# A nanobody against a winged-helix domain, one mutation at a time

The target is a winged helix-turn-helix domain-containing protein from a Planctomycetaceae bacterium, possibly one domain of it. Folds of this family commonly bind DNA.

Target sequence: MSHEPEDTPPESPAGHHISIGLAAGEIWEYLKEHGPATQTRLTRELNLPRDLVLQGIGWLAREEKLVFREVRRSRLIELA

The binder is a nanobody of 112 residues, numbered sequentially along the chain rather than by an antibody scheme.

Starting design: EVQLVESGGGLVQAGGSLRLSCVASGITVKIYMMAWYRQPPGNERDWVATISRFASSEADSVKGRFTVSRDNAKNTLYLQMNSLEPEDTATYYCWDFKNQIWGQGTLVTVSS

Folding the sequences together gives this model.
Amino acid sequence: MSHEPEDTPPESPAGHHISIGLAAGEIWEYLKEHGPATQTRLTRELNLPRDLVLQGIGWLAREEKLVFREVRRSRLIELA
Amino acid sequence: EVQLVESGGGLVQAGGSLRLSCVASGITVKIYMMAWYRQPPGNERDWVATISRFASSEADSVKGRFTVSRDNAKNTLYLQMNSLEPEDTATYYCWDFKNQIWGQGTLVTVSS
Repeated sequence: MSHEPEDTPPESPAGHHISIGLAAGEIWEYLKEHGPATQTRLTRELNLPRDLVLQGIGWLAREEKLVFREVRRSRLIELA
Repeated sequence: EVQLVESGGGLVQAGGSLRLSCVASGITVKIYMMAWYRQPPGNERDWVATISRFASSEADSVKGRFTVSRDNAKNTLYLQMNSLEPEDTATYYCWDFKNQIWGQGTLVTVSS
């Protein structure tokens, strides 16, 4: 047991990119089922780390699958 | 306090199969996204597989041979390992994305 793991996963490009892509899928499915949501609501409802949710949002945005709307004092994220 | 415990490792001949388990305890919320990593002797920890609620993915080196799955009722993550090769020899760890914790690991040794 002398080789205990670090606090974060090893830096593997494939593993890191896969995690972001899978988180993007979780976000996509949530938005499809529940409609527009804020980043804060996505983080809470998906039970994922905030950073990973933000990375997943970026992934979907890069793929042009999101629309961002400013409503009152909030930014709503929804499927395009 | 959330803890992850891997089991199912052991010695197996090349071509054989093993099924690893990772049991999560101390959970107060559902864990939706988990992963398997492995650390070969003398090497860095490598990504093996990740599963979410809606999809999973495995590393190219194990694709078609390893399958990640989960049993939400038992809070258990699985790794089915088939057609094992000596290069699969490693300590296998599970990872929980929500709580950002590792298990203690389970050793798999594949002999030729």

No binding experiment stands behind this post: the structures and the effects on binding are all model predictions, and whether any of these designs really binds is unknown.

In the starting pose, CDR1 reaches the target's 46–48 stretch through V29, Y32 and M33, with M33 also touching the target's S19, L22 and L52. CDR2 lies along the target's helices: T50 meets L22, S57 meets I18, and S52, R53 and F54 gather around the acidic E26, with F54 also touching E29. In CDR3, F97 contacts S19 and L52 while K98 meets N47. Framework residue W47 covers A14, G15 and I18.

Each variant below is compared with the current lead, at first the starting design. Mutations carry forward only when the variant is predicted to bind better.

## CDR3 and CDR1, around P49 and N47

Binding is evaluated for F97I, in CDR3, which is predicted to neither help nor hurt binding, so F97 stays. The phenylalanine touches the target's S19 and L52; the smaller isoleucine touches P49 instead, and the whole pose shifts. M33 loses L52 and W47 loses A14, but Y37 gains a hydrogen bond to E11, W102 gains one to the backbone of P9, and K98 reaches L48. These gains may offset the losses.

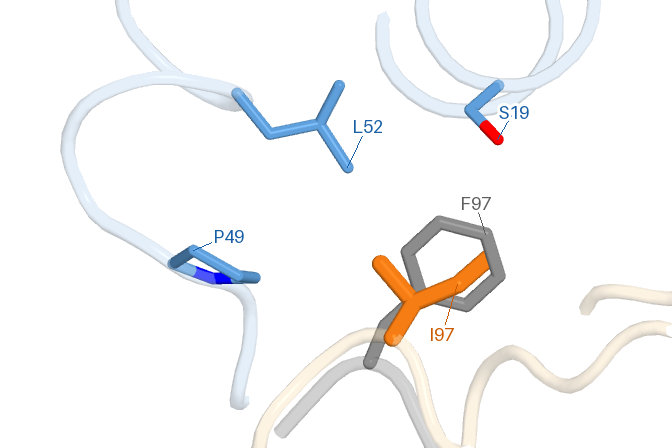
F97I beside the target's S19, P49 and L52, with the old side chain in gray, the new one in orange and the target's residues in blue. Throughout, dashed lines are the polar contacts of just the one model drawn; some don't hold up in repeat predictions, and the text doesn't count them.

It would seem that K30Q, in CDR1, leaves predicted affinity about where it was, and K30 is kept. The lysine has only a glancing contact with the target's N47. With glutamine, the binder's backbone at position 30 hydrogen-bonds to N47, while neighboring Y32 loses its contacts with L46 and N47. The original side chain has little contact to lose, which may be why the swap matters little.

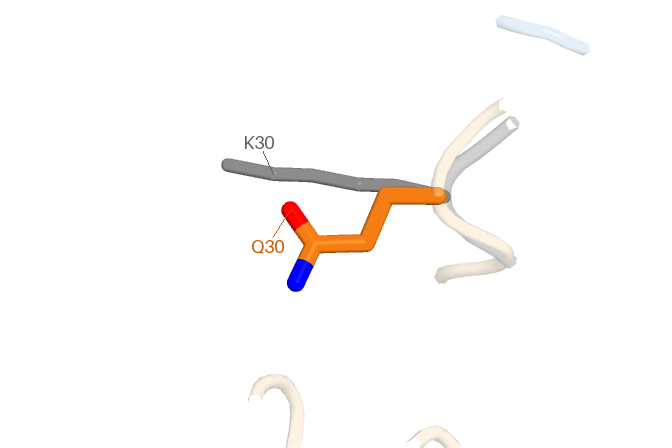
K30Q in CDR1, where no target residue is close enough to be drawn.

## CDR2 beside E26, and back to CDR1

In silico, the Y32F + S52D + S57N variant's affinity declines relative to the current lead, and none of the three is adopted. F32 keeps Y32's contacts with the target's L46 and N47, and N57 still touches I18. At position 52, serine's hydrogen bond to E26 gives way to an aspartate with the same negative charge as that glutamate. Repulsion is a plausible contributor, but M33 also loses S19 and L52, and the three mutations are not separated.

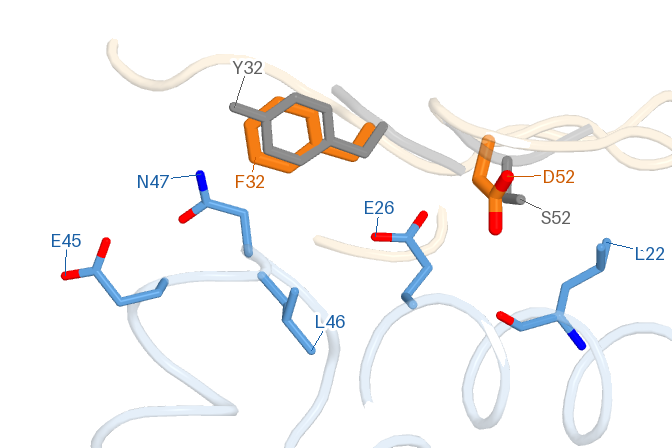
Y32F and S52D, with the target's L22, E26, E45, L46 and N47.

Binding is evaluated for R53P, in CDR2, which is predicted to hurt binding, so R53 remains. The arginine touches the target's E26 and also hydrogen-bonds to it through its own backbone. Proline keeps the touch but loses the bond, and a new backbone bond from F54 to E26 doesn't make up for it in the prediction. Proline's backbone is rigid and less able to hydrogen-bond, which likely explains the loss.

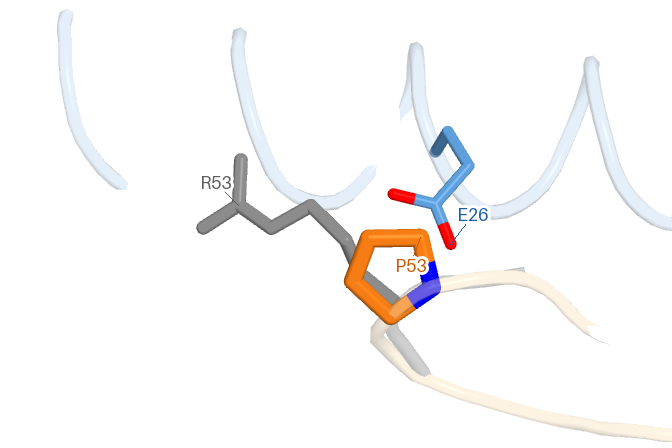
R53P next to the target's E26.

It would seem that K30I leaves predicted affinity roughly unchanged, and the lysine stays. Isoleucine swaps a charged side chain for a greasy one, yet it grazes the target's N47 much as lysine does. Y32 again loses L46 and N47, this time with no new bond in return. As with glutamine, the likely reason is that side chain 30 contributes little.

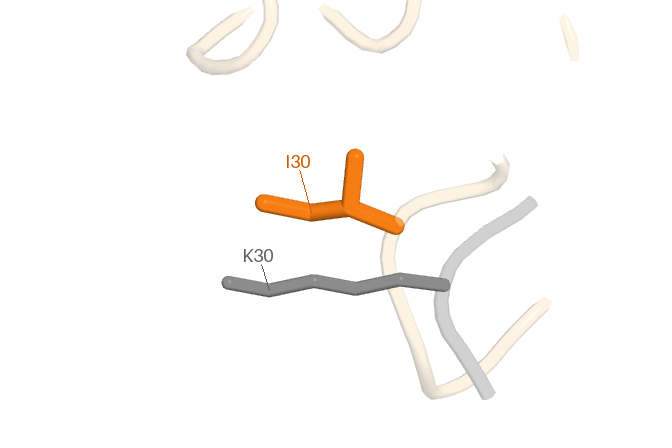
K30I in CDR1, where no target residue is close enough to be drawn.

In silico, the I31N variant's affinity improves over the current lead, and N31 is carried forward. I31 has no lasting contact with the target; N31 hydrogen-bonds to N47 through its backbone. F97 also reaches P49 and K98 reaches L48, while Y32 loses L46, M33 loses L52 and S52 loses its hydrogen bond to E26. A polar residue may simply suit the surroundings of polar N47 better than a greasy one.

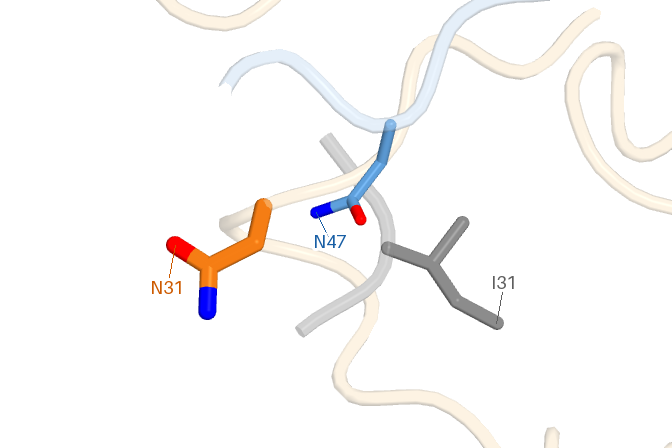
I31N near the target's N47, with the old binder laid onto the new pose.

## From E26 to the proline-rich loop

Binding is evaluated for R53L on the new lead, and the mutation is predicted to make little difference either way; R53 stays. Leucine gives up the positive charge but keeps both the contact with the target's E26 and the backbone hydrogen bond to it. Y37 gains a hydrogen bond to E11. The preserved backbone bond may be what separates this variant from the proline one.

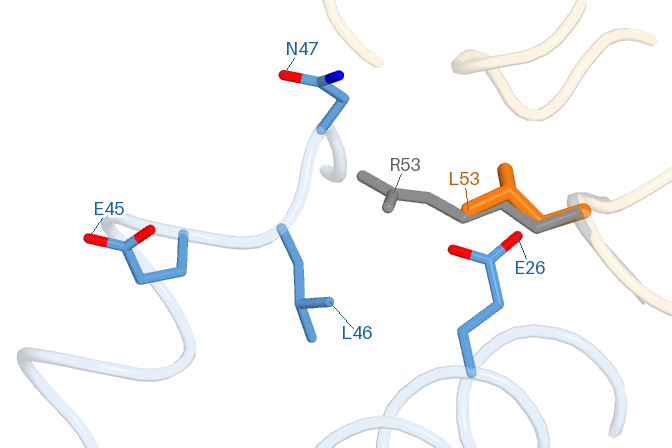
R53L with the target's E26, E45, L46 and N47.

It would seem that W95M, in CDR3, leaves affinity about level by prediction, and W95 is retained. The tryptophan lies against the target's P9; methionine has no lasting contact there. Y37 also lets go of P9, R45 of P10, and F97 of L52. So many lost contacts would suggest weaker binding, and the contacts don't explain why the model sees no real change.

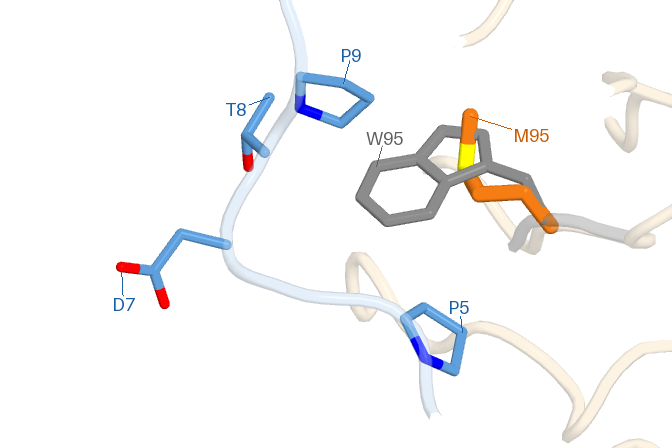
W95M near the target's P5, D7, T8 and P9.

In silico, the S52K variant's affinity falls far below that of the current lead, and S52 is kept. The small serine sits against the target's L22 and E26. For lysine, the model can't settle on a reliable placement. Its positive charge should suit E26, so charge alone doesn't account for the drop; the much longer side chain may be too large for this spot.

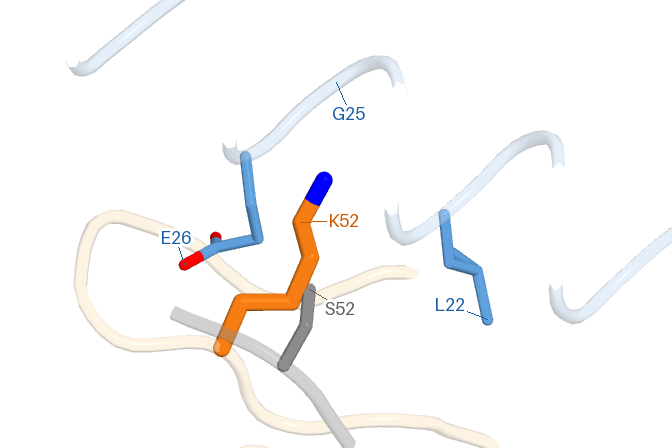
S52K with the target's L22, G25 and E26.

Binding is evaluated for F97V, which is predicted to leave binding about as it was, so F97 remains. In the current lead, the phenylalanine touches the target's S19, P49 and L52. The smaller valine keeps only P49, and Y37 loses P9. As with isoleucine, a greasy side chain still meets P49, which may be enough to hold affinity.

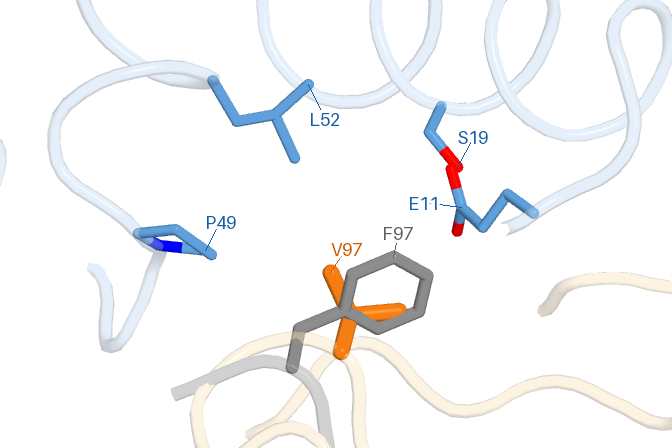
F97V with the target's E11, S19, P49 and L52.

It would seem that R53K leaves predicted affinity about where it was, and the arginine stays. Lysine keeps the positive charge, the contact with the target's E26 and the backbone hydrogen bond. Since uncharged leucine fares about the same, the shared backbone bond is a likelier explanation than charge.

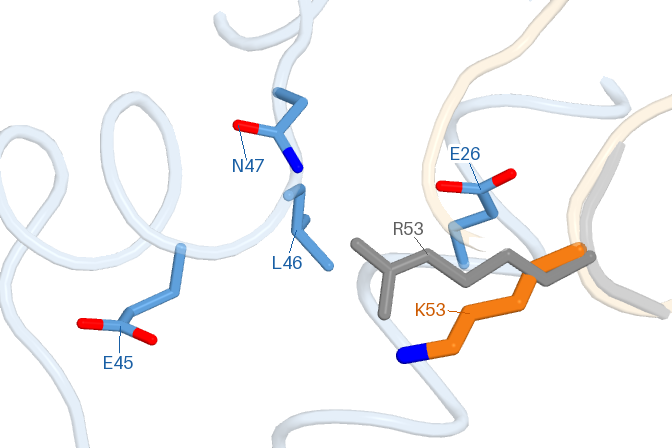
R53K with the target's E26, E45, L46 and N47.

## CDR2 over I18 and L22

In silico, the S57G variant's affinity improves over the current lead, and G57 joins N31. Serine touches the target's I18; glycine, with no side chain to speak of, only brushes I18 and L22. Meanwhile M33 picks up L52. Removing a polar group beside greasy I18 may cost little, and the better-placed methionine may account for some of the gain.

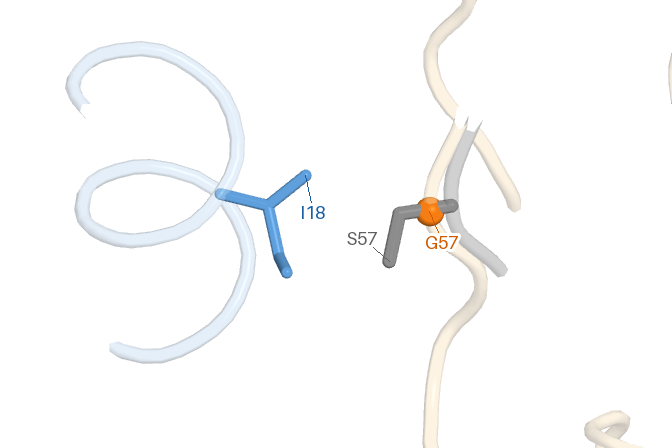
S57G beside the target's I18.

Binding is evaluated for Y32G + S52L + I101T, which is predicted to hurt binding badly, so all three are dropped. Y32 touches the target's N47 and S52 touches L22 and E26, while I101 has no lasting contact. The model places none of the new residues with confidence. Losing an aromatic ring at 32 and adding bulk at 52 could both matter, but nothing here separates them.

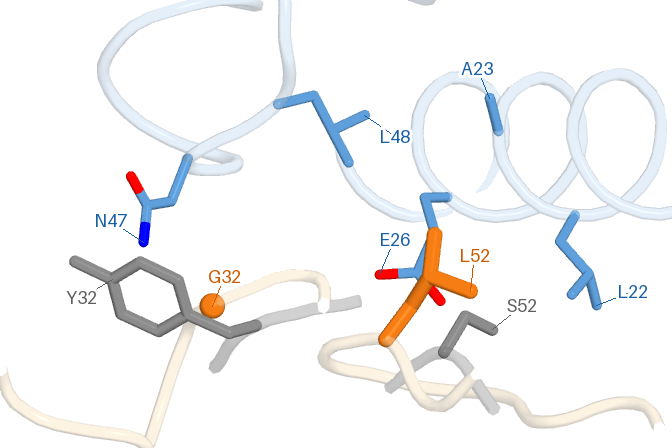
Y32G and S52L with the target's L22, A23, E26, N47 and L48.

## CDR3, from S19 and P49 to D7

It would seem that F97Y leaves predicted affinity much the same, and F97 is kept for now. Tyrosine holds on to the target's S19 and P49 but gives up L52. It keeps the aromatic ring and adds a hydroxyl, a modest change that may explain the modest effect.

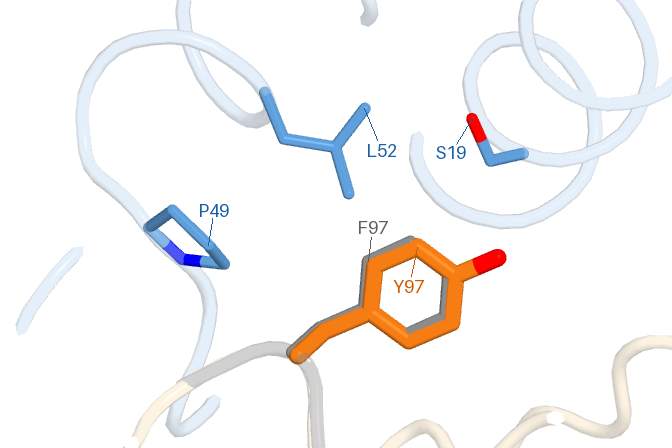
F97Y with the target's S19, P49 and L52.

In silico, the Q100S variant's affinity is about on par with the current lead, and Q100 stays. Glutamine only grazes the target's T8, and serine only grazes E6 and D7. W95 gains a contact with D7 while M33 loses L52. Exchanging one lightly placed polar side chain for another probably changes little.

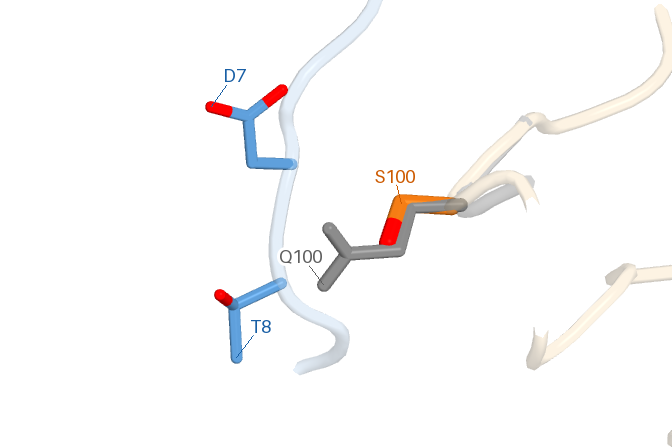
Q100S near the target's D7 and T8.

Binding is evaluated for S52G + E58Y + F97Y, which is predicted to help binding, and all three are carried forward. G52 only brushes the target's L22 and E26, where serine had fuller contact. Position 58 has no lasting contact before or after. Y97 keeps S19 and P49 without L52, and M33 gains S19. F97Y did little alone, so the gain probably needs S52G, E58Y or the combination; the contacts don't say which.

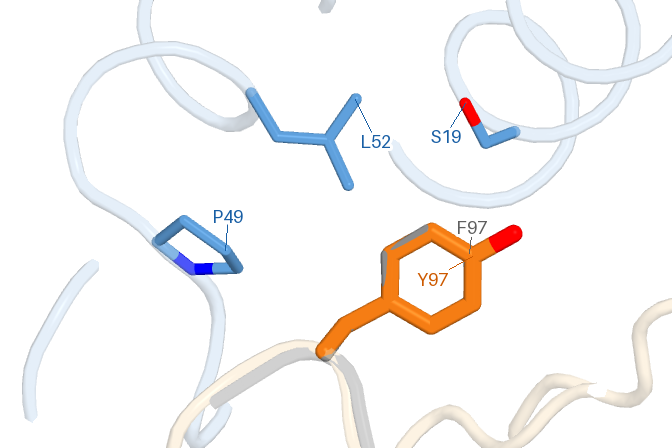
F97Y, from the S52G + E58Y + F97Y variant, with the target's S19, P49 and L52.

## CDR2 at E26 and E29, with its neighbors

It would seem that F54L leaves affinity about where it was, as far as the model can tell, and F54 stays. Leucine still touches the target's E26 and E29, although R53's side chain loses a hydrogen bond to the backbone of L46. Both residues are greasy and of fair size, which may be all this position asks for.

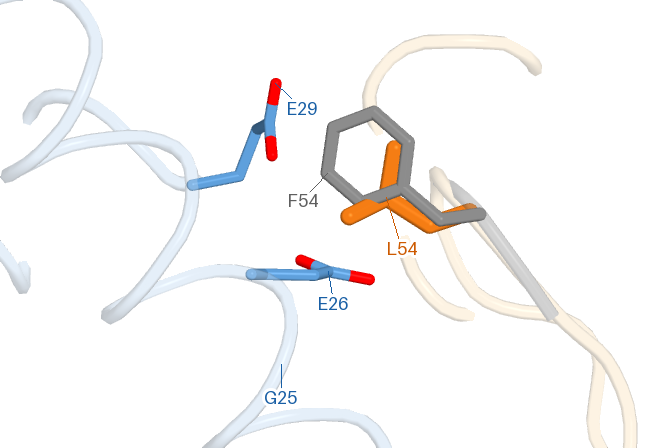
F54L with the target's G25, E26 and E29.

In silico, the K30R + M34L + S56T variant's affinity drops far below that of the current lead, and none of the three is kept. Neither position 30 nor 34 has lasting contact with the target before or after, and T56 loses only a faint touch on L22. F54 gains a backbone hydrogen bond to E26, but M33 loses S19, A23 and L52. That loss may matter, though which mutation causes it is unclear.

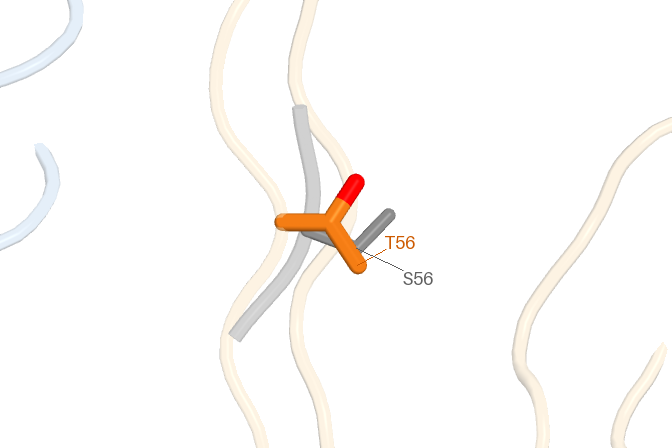
S56T, with the old binder laid onto the new pose and no target residue close enough to be drawn.

## The overall best design

The best design combines I31N, S57G, S52G, E58Y and F97Y, and is predicted to bind far better than the starting design.

Final design: EVQLVESGGGLVQAGGSLRLSCVASGITVKNYMMAWYRQPPGNERDWVATIGRFASGYADSVKGRFTVSRDNAKNTLYLQMNSLEPEDTATYYCWDYKNQIWGQGTLVTVSS

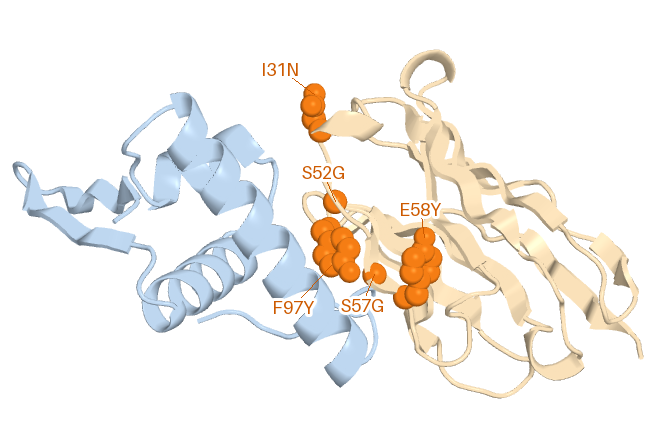
The whole final complex, with the target in pale blue, the binder in pale orange and the side chains that differ from the start as orange spheres.

## What this target wants from a binder

The predictions favor a greasy center. M33 spans the target's S19, L22, A23, L48 and L52, with W47 over A14, G15 and I18. M33 was never mutated itself, but two of the weaker variants lose several of its contacts.

Around that center, position 53 favors a residue whose backbone can bond to E26: arginine, lysine and leucine all serve, and proline is best avoided. Position 54 accepts phenylalanine or leucine against E26 and E29. Position 52 seems to want something small. Lysine is predicted to be very costly there, aspartate and leucine appear only in weakened combinations, and glycine appears in an improved one. Glycine at 57 is favored on its own evidence.

At the N47 edge, asparagine is favored over isoleucine at 31, and Y32 is worth keeping, though its removal was tested only alongside other changes. Position 97 tolerates phenylalanine, tyrosine, valine or isoleucine, all able to meet P49. Positions 95 and 100, near the target's N-terminal loop, look forgiving to the single changes tried.